# Editing a nanobody against a DUF4136 protein

The target is a DUF4136 domain-containing protein from Pseudomonadota bacteria.

Target sequence: MLLAPAAVAHSPWGQYTVYRQKHLLILSSKTDPDSYPYSEVLVDAINREEPRAKARAARAKNIDRCYNLILTNQMQFMLLPRQTTNAMRENTGQFSDREALPIKTMYEFGNLVLSVRSDMEDNIVRVVTYSILEQLDKLPNASNPEEMLKIDSVHGESLTAIRKFLAEHRKS

The binder is a 116-residue nanobody, starting as: EVQLVESGGGLVQPGRSLTLSCAASGFTVSDALMGWYRQAPGKQRELVAAIVRESTAYADSVKGRFTISRDNAKNSIYLQMNSLRPEDTALYYCAAWPRGTTDDYWGQGTQVTVSS

The two are predicted to dock like this:
Amino acid sequence: MLLAPAAVAHSPWGQYTVYRQKHLLILSSKTDPDSYPYSEVLVDAINREEPRAKARAARAKNIDRCYNLILTNQMQFMLLPRQTTNAMRENTGQFSDREALPIKTMYEFGNLVLSVRSDMEDNIVRVVTYSILEQLDKLPNASNPEEMLKIDSVHGESLTAIRKFLAEHRKS
Amino acid sequence: EVQLVESGGGLVQPGRSLTLSCAASGFTVSDALMGWYRQAPGKQRELVAAIVRESTAYADSVKGRFTISRDNAKNSIYLQMNSLRPEDTALYYCAAWPRGTTDDYWGQGTQVTVSS
Repeated sequence: MLLAPAAVAHSPWGQYTVYRQKHLLILSSKTDPDSYPYSEVLVDAINREEPRAKARAARAKNIDRCYNLILTNQMQFMLLPRQTTNAMRENTGQFSDREALPIKTMYEFGNLVLSVRSDMEDNIVRVVTYSILEQLDKLPNASNPEEMLKIDSVHGESLTAIRKFLAEHRKS
Repeated sequence: EVQLVESGGGLVQPGRSLTLSCAASGFTVSDALMGWYRQAPGKQRELVAAIVRESTAYADSVKGRFTISRDNAKNSIYLQMNSLRPEDTALYYCAAWPRGTTDDYWGQGTQVTVSS
């Protein structure tokens, strides 16, 4: 019996492309002028570190469409302003009459928050977060990793990636 | 051979404008992630603007004042710097990450000094 090489046998992207989408799509809104242009820079950075993600920016016509696409699990990753993201997660403001989105924070870039559905595979969240961490110098306004540890809404596997990154780079 | 050559720096008074240019050779800017970085004395280098394809992103400290742009015919990128402040004083670098490579390329930098 021959075993496949561990890296090939444990690639997180094989299952992702079978059960989700052929590309890691990061959703933003056309009505927010900053999130889509930033998402293009973000997916380029992710793909440089993790080319198997084949990440692409996606854009819905407005915030309500973004909400519905995430709620119905048609999209799983979202980049929007903090206030909007918090309102969706906590069902406040314009979303007070709607179901709270089951999302967690992956990383922050100034006022923009990258979020993911809570049911996303743990290894995907970890790999994507680590790819962002390896590319921080190409991402304007990216939060310091230590500051991310203080945010309650951060996904547990994003915290895992952040702690690993800090342990590997703390002496720099 | 990849080269990036910055130009357009100088001494200007607060409130004035400058345009920085970065001429690239050895790769096509339209396919690359390109950025403008700056480093002030005693400070860490910081990314101020990035462009990939038709999309741009800016550091909050320059948003609304600086504009990155690309001219594919001249294989160049630019940084339009308006409403300059003394805090913008720095050595400005052009950087590139061409498509299909993990290599990074940097220019030698052009000095911008904002002083009355």

The site on the target combines a helical stretch, from D34 to R48, with a loop from D137 to N141. Residues are numbered sequentially along each chain, without an antibody scheme. All structures and binding changes here are computed predictions, unconfirmed by measurement. Each mutant is built from and compared with the parent sequence, meaning the best design so far.

## 1. R53I

Problem: Binder R53, in CDR2, forms a salt bridge with target E40. Is binding predicted to be better with R53I?

Solution: No, far worse. The mutant has no reliable pose, possibly because isoleucine leaves the target's carboxylate without a polar partner.

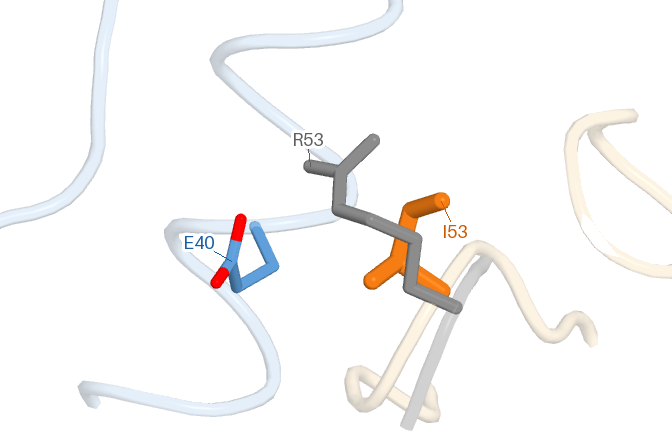
R53I overlaid on the parent pose near target E40, with the old side chain gray, the new one orange and target residues blue. These views use one predicted model apiece and draw its polar contacts as dashes; the text counts only contacts that most of the models share.

## 2. S55R

Problem: Binder S55, in CDR2, rests against target P37 and E40. Does S55R hurt predicted binding?

Solution: Yes, badly. No clear binding mode emerges. Arginine could in principle pair with the glutamate, but its bulk probably outweighs that attraction.

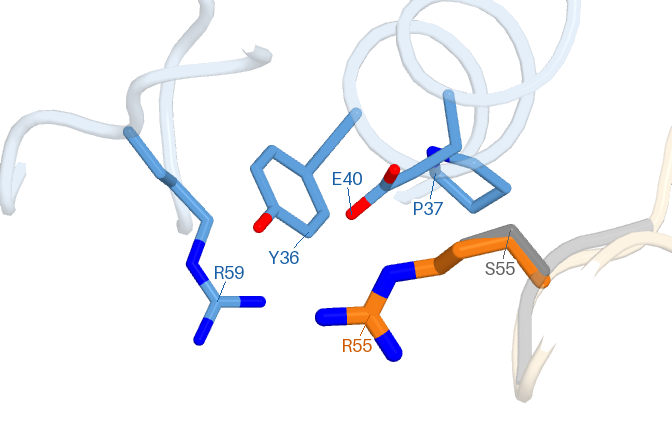
S55R with target Y36, P37, E40 and R59.

## 3. A57R

Problem: Binder A57, in CDR2, touches target Y38 and P140. Is the A57R mutant expected to bind more tightly than the parent sequence?

Solution: No, much less tightly. Its placement is uncertain. Alanine's methyl sits where the target's helix and loop meet, likely with little room for a long, charged chain.

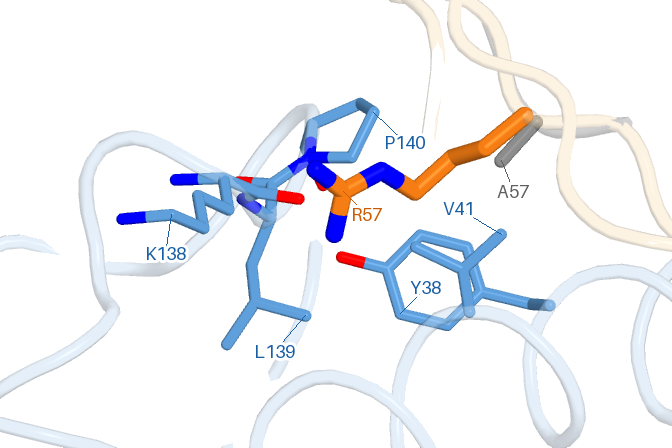
A57R overlaid on the parent pose near target Y38, V41 and P140.

## 4. W97D

Problem: Binder W97, in CDR3, lies against target R48 and K138, and its backbone hydrogen-bonds to that arginine. Does W97D improve modelled binding?

Solution: No, it is far worse, with no dependable pose. Aspartate complements both positive charges, but presumably cannot cover those long side chains as a ring does.

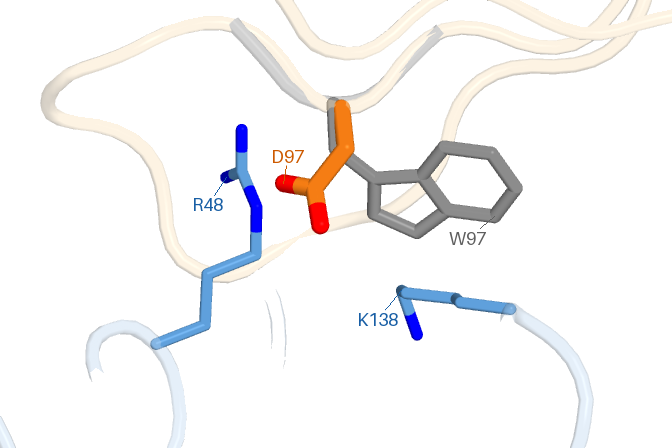
W97D overlaid on the parent pose near target R48 and K138.

## 5. S55V

Problem: Binder S55 offers a small, polar side chain to target P37 and E40. Is S55V predicted to hurt binding?

Solution: Yes, it hurts. The binder's position becomes doubtful, suggesting that even a modest branch, or the loss of the hydroxyl, is unwelcome.

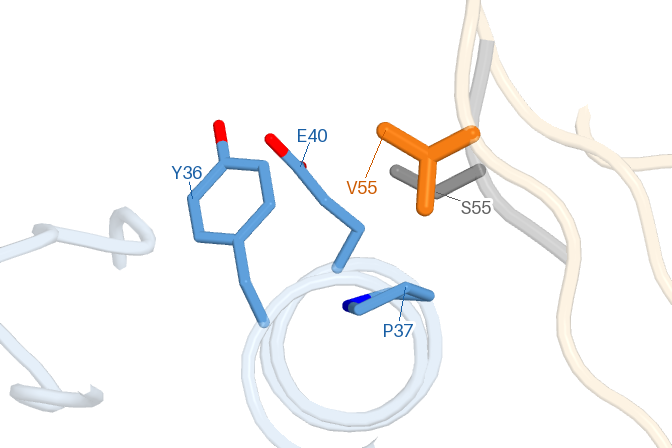
S55V with target Y36, P37 and E40.

## 6. V52M

Problem: Binder V52, in CDR2, nestles against E40, V41 and D44 on the target helix. Does V52M tighten computed binding?

Solution: No, it greatly weakens it. No convincing complex forms, perhaps because methionine is too long for the space valine fills.

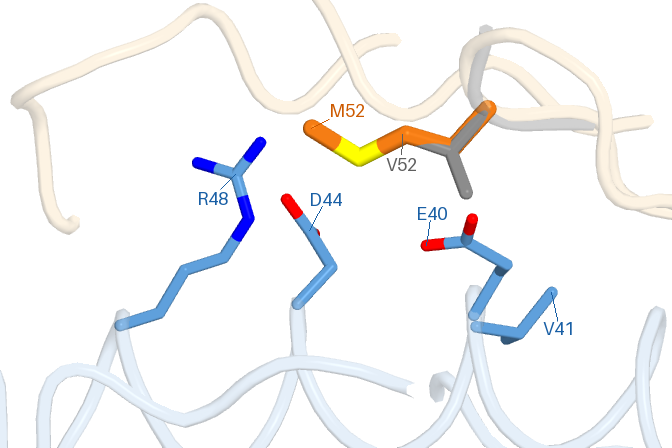
V52M overlaid on the parent pose near target E40, V41, D44 and R48.

## 7. T101V

Problem: Binder T101, in CDR3, only grazes target R48. Is binding expected to be better with T101V, which swaps a hydroxyl for a methyl?

Solution: No, far worse, and the pose is unresolved. So faint a contact does not explain the loss, though the hydroxyl might help shape CDR3.

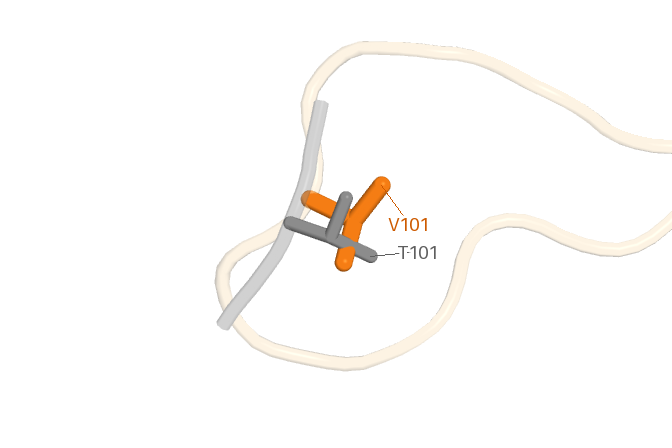
T101V overlaid on the parent pose, with no target residue close enough to draw.

## 8. V52I

Problem: Binder V52 meets target E40, V41 and D44, and isoleucine adds just one carbon. Does V52I hurt modelled binding?

Solution: Yes, severely. The mutant cannot be placed with confidence. Since both side chains are branched and nonpolar, a snug fit is the likely explanation.

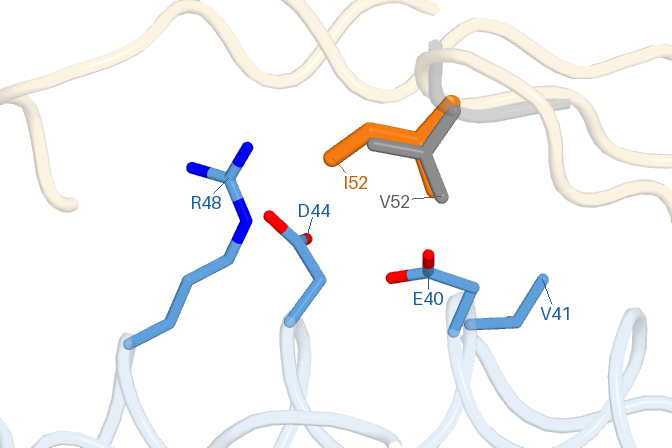
V52I overlaid on the parent pose near target E40, V41, D44 and R48.

## 9. S55I

Problem: Binder S55 sits against target P37 and E40. Is the more hydrophobic S55I mutant predicted to bind more tightly?

Solution: No, far less tightly, with no trustworthy pose. It fares worse than the smaller valine, which points toward crowding.

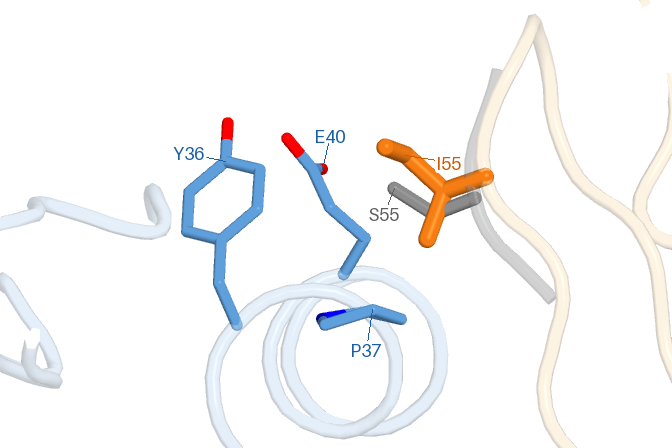
S55I with target Y36, P37 and E40.

## 10. W97L

Problem: Binder W97 leans on target R48 and K138. Is computed binding better with W97L, which keeps a hydrophobic side chain there?

Solution: No, much worse. The arrangement of the complex is unclear. Hydrophobicity alone seems a poor substitute for a flat aromatic face.

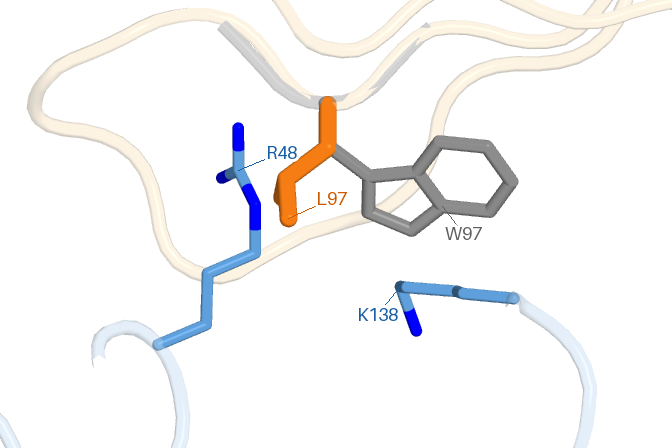
W97L overlaid on the parent pose near target R48 and K138.

## 11. V52Y

Problem: Binder V52 contacts target V41 and the acidic E40 and D44. Is V52Y expected to hurt binding?

Solution: Yes, greatly, leaving no credible pose. Tyrosine could hydrogen-bond to an acid, but its ring probably does not fit.

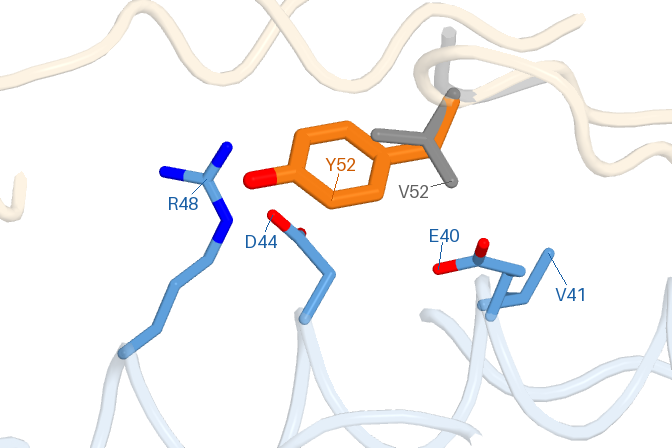
V52Y overlaid on the parent pose near target E40, V41, D44 and R48.

## 12. S55M

Problem: Binder S55 borders target P37 and E40. Does S55M, with its flexible, unbranched chain, tighten predicted binding?

Solution: No, it makes it far weaker. The binder finds no definite position, so flexibility apparently cannot offset the added size.

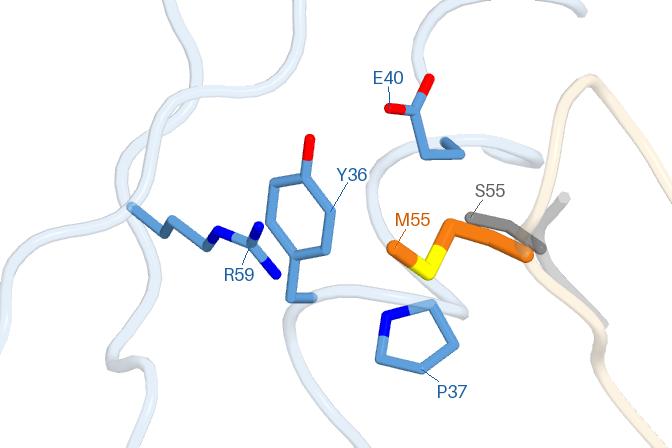
S55M with target Y36, P37, E40 and R59.

## 13. S55K

Problem: S55K puts a positive charge where the binder's serine touches target P37 and E40. Is modelled binding better?

Solution: No, far worse, and the pose is unreliable. As with arginine, space seems to matter more than charge.

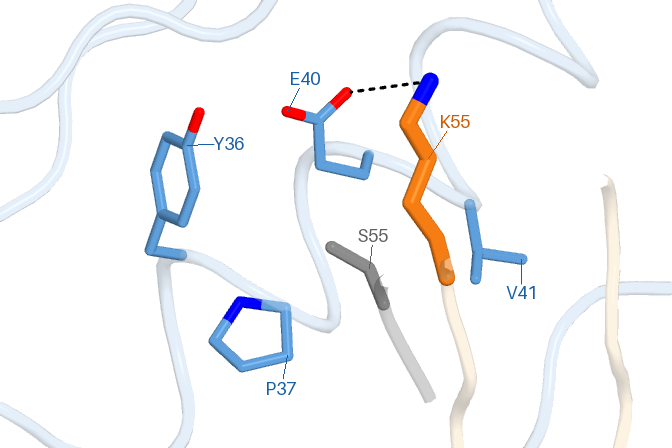
S55K with target Y36, P37, E40 and V41.

## 14. A57Y

Problem: Binder A57 tucks against target Y38 and P140. Does A57Y hurt computed binding?

Solution: Yes, heavily. No well-defined complex results. Aromatic rings often stack on tyrosine or proline, but this junction is probably too cramped.

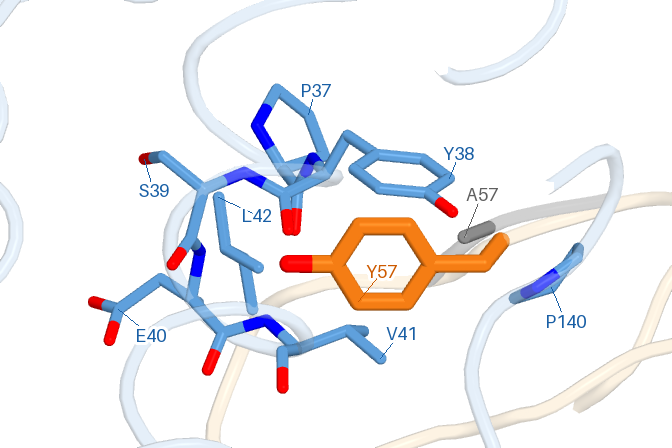
A57Y overlaid on the parent pose near target residues including Y38, V41 and P140.

## 15. W97Y

Problem: Binder W97 presses its double ring against target R48 and K138. Is the W97Y mutant predicted to bind more tightly than the parent sequence?

Solution: Yes, far more tightly, and W97Y joins the parent sequence. Y97 still lies against both target residues, though its backbone hydrogen bond is gone. Elsewhere, binder A50 now touches target V41, and binder D104 gains a salt bridge with target K138. The smaller ring may preserve an aromatic face for the positive side chains while letting its neighbours settle closer.

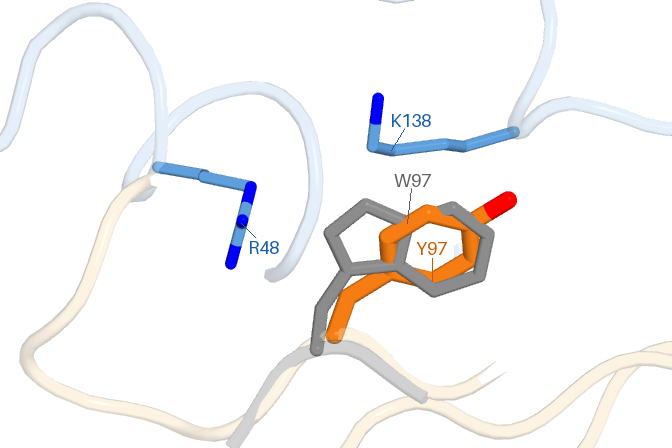
W97Y with target R48 and K138.

## 16. L33F

Problem: Binder L33, in CDR1, also rests on target K138. Is binding expected to be better with L33F?

Solution: No, worse, so leucine stays. F33 keeps the lysine contact, but binder A50 loses touch with target V41. The larger ring may prop the two surfaces apart.

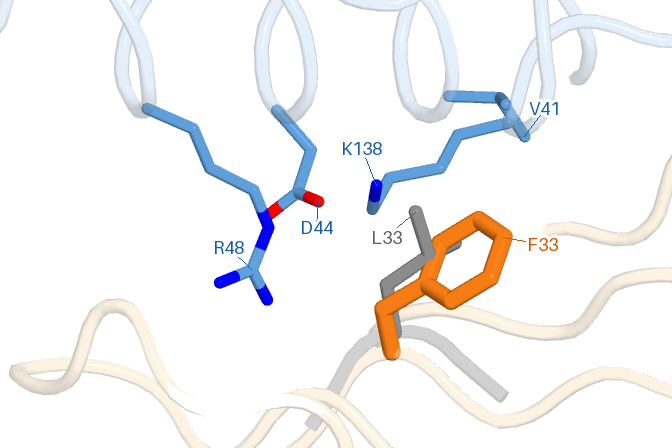
L33F with target V41, D44, R48 and K138.

## 17. D103A

Problem: Binder D103, in CDR3, hydrogen-bonds to target R48 through its backbone. Does D103A hurt predicted binding?

Solution: No, it helps, and D103A is carried forward. The backbone bond survives, since it needs no carboxylate, and binder R99 now settles against target D44. Removing a negative charge may ease CDR3 toward the acidic part of the helix.

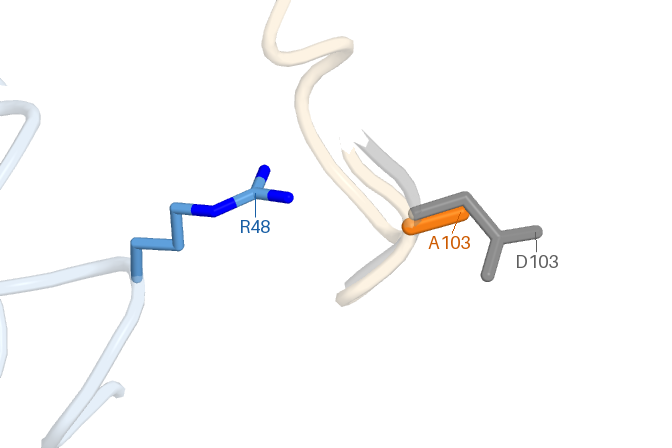
D103A with target R48.

## 18. R53N

Problem: Binder R53 pairs its charge with target E40. Is the R53N mutant modelled to bind more tightly than the parent sequence?

Solution: No, about as tightly, and the parent sequence keeps arginine. N53 replaces the salt bridge with a hydrogen bond to the same glutamate. Set beside R53I, made in an earlier parent, this suggests that a polar partner matters more than a full charge.

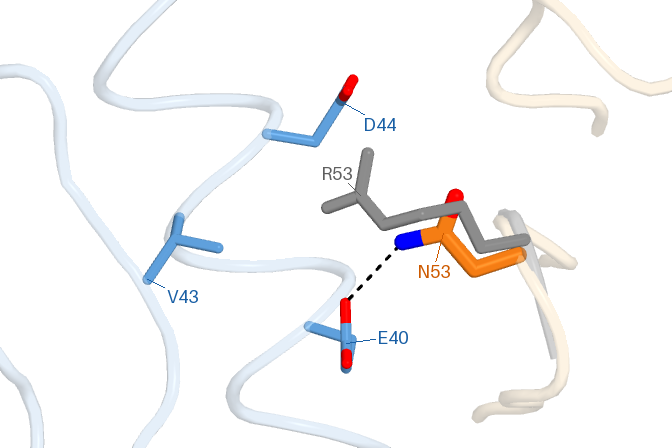
R53N with target E40, V43 and D44.

## The final design

The best design carries W97Y and D103A. It is predicted to bind far better than the start, with a confidently modelled interface.

Final sequence: EVQLVESGGGLVQPGRSLTLSCAASGFTVSDALMGWYRQAPGKQRELVAAIVRESTAYADSVKGRFTISRDNAKNSIYLQMNSLRPEDTALYYCAAYPRGTTADYWGQGTQVTVSS

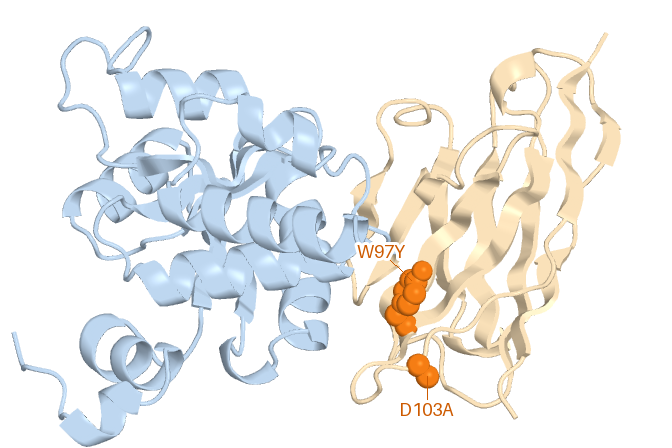
The final complex, with the target pale blue, the binder pale orange and the side chains changed by W97Y and D103A as orange spheres.

## What this target wants

Along the target helix, the predictions favor a compact CDR2: valine at binder position 52, serine at 55 and alanine at 57, with A50 touching target V41. Every larger replacement tried at 52, 55 or 57 weakens computed binding. Position 53 appears to need a hydrogen-bond donor for target E40, either arginine or asparagine.

Around target R48 and K138, they favor an aromatic residue at binder position 97, preferably tyrosine, and leucine over phenylalanine at 33. The backbone of binder P98, T101, T102 and A103 holds target R48. Binder R99 forms a salt bridge with target D44, as binder D104 does with target R48 and K138.

Other modelled contacts go untested by these edits. Binder Y37, L47, Y58 and D60 engage the target loop, while binder K63 pairs with target D34.

The predictions argue against crowding CDR2, losing the ring at 97, or putting nonpolar side chains like those tried at 53 and 101. They also discourage choosing a residue by charge alone: at 55 and 97, matching a nearby target charge does not appear to make up for an unsuitable shape.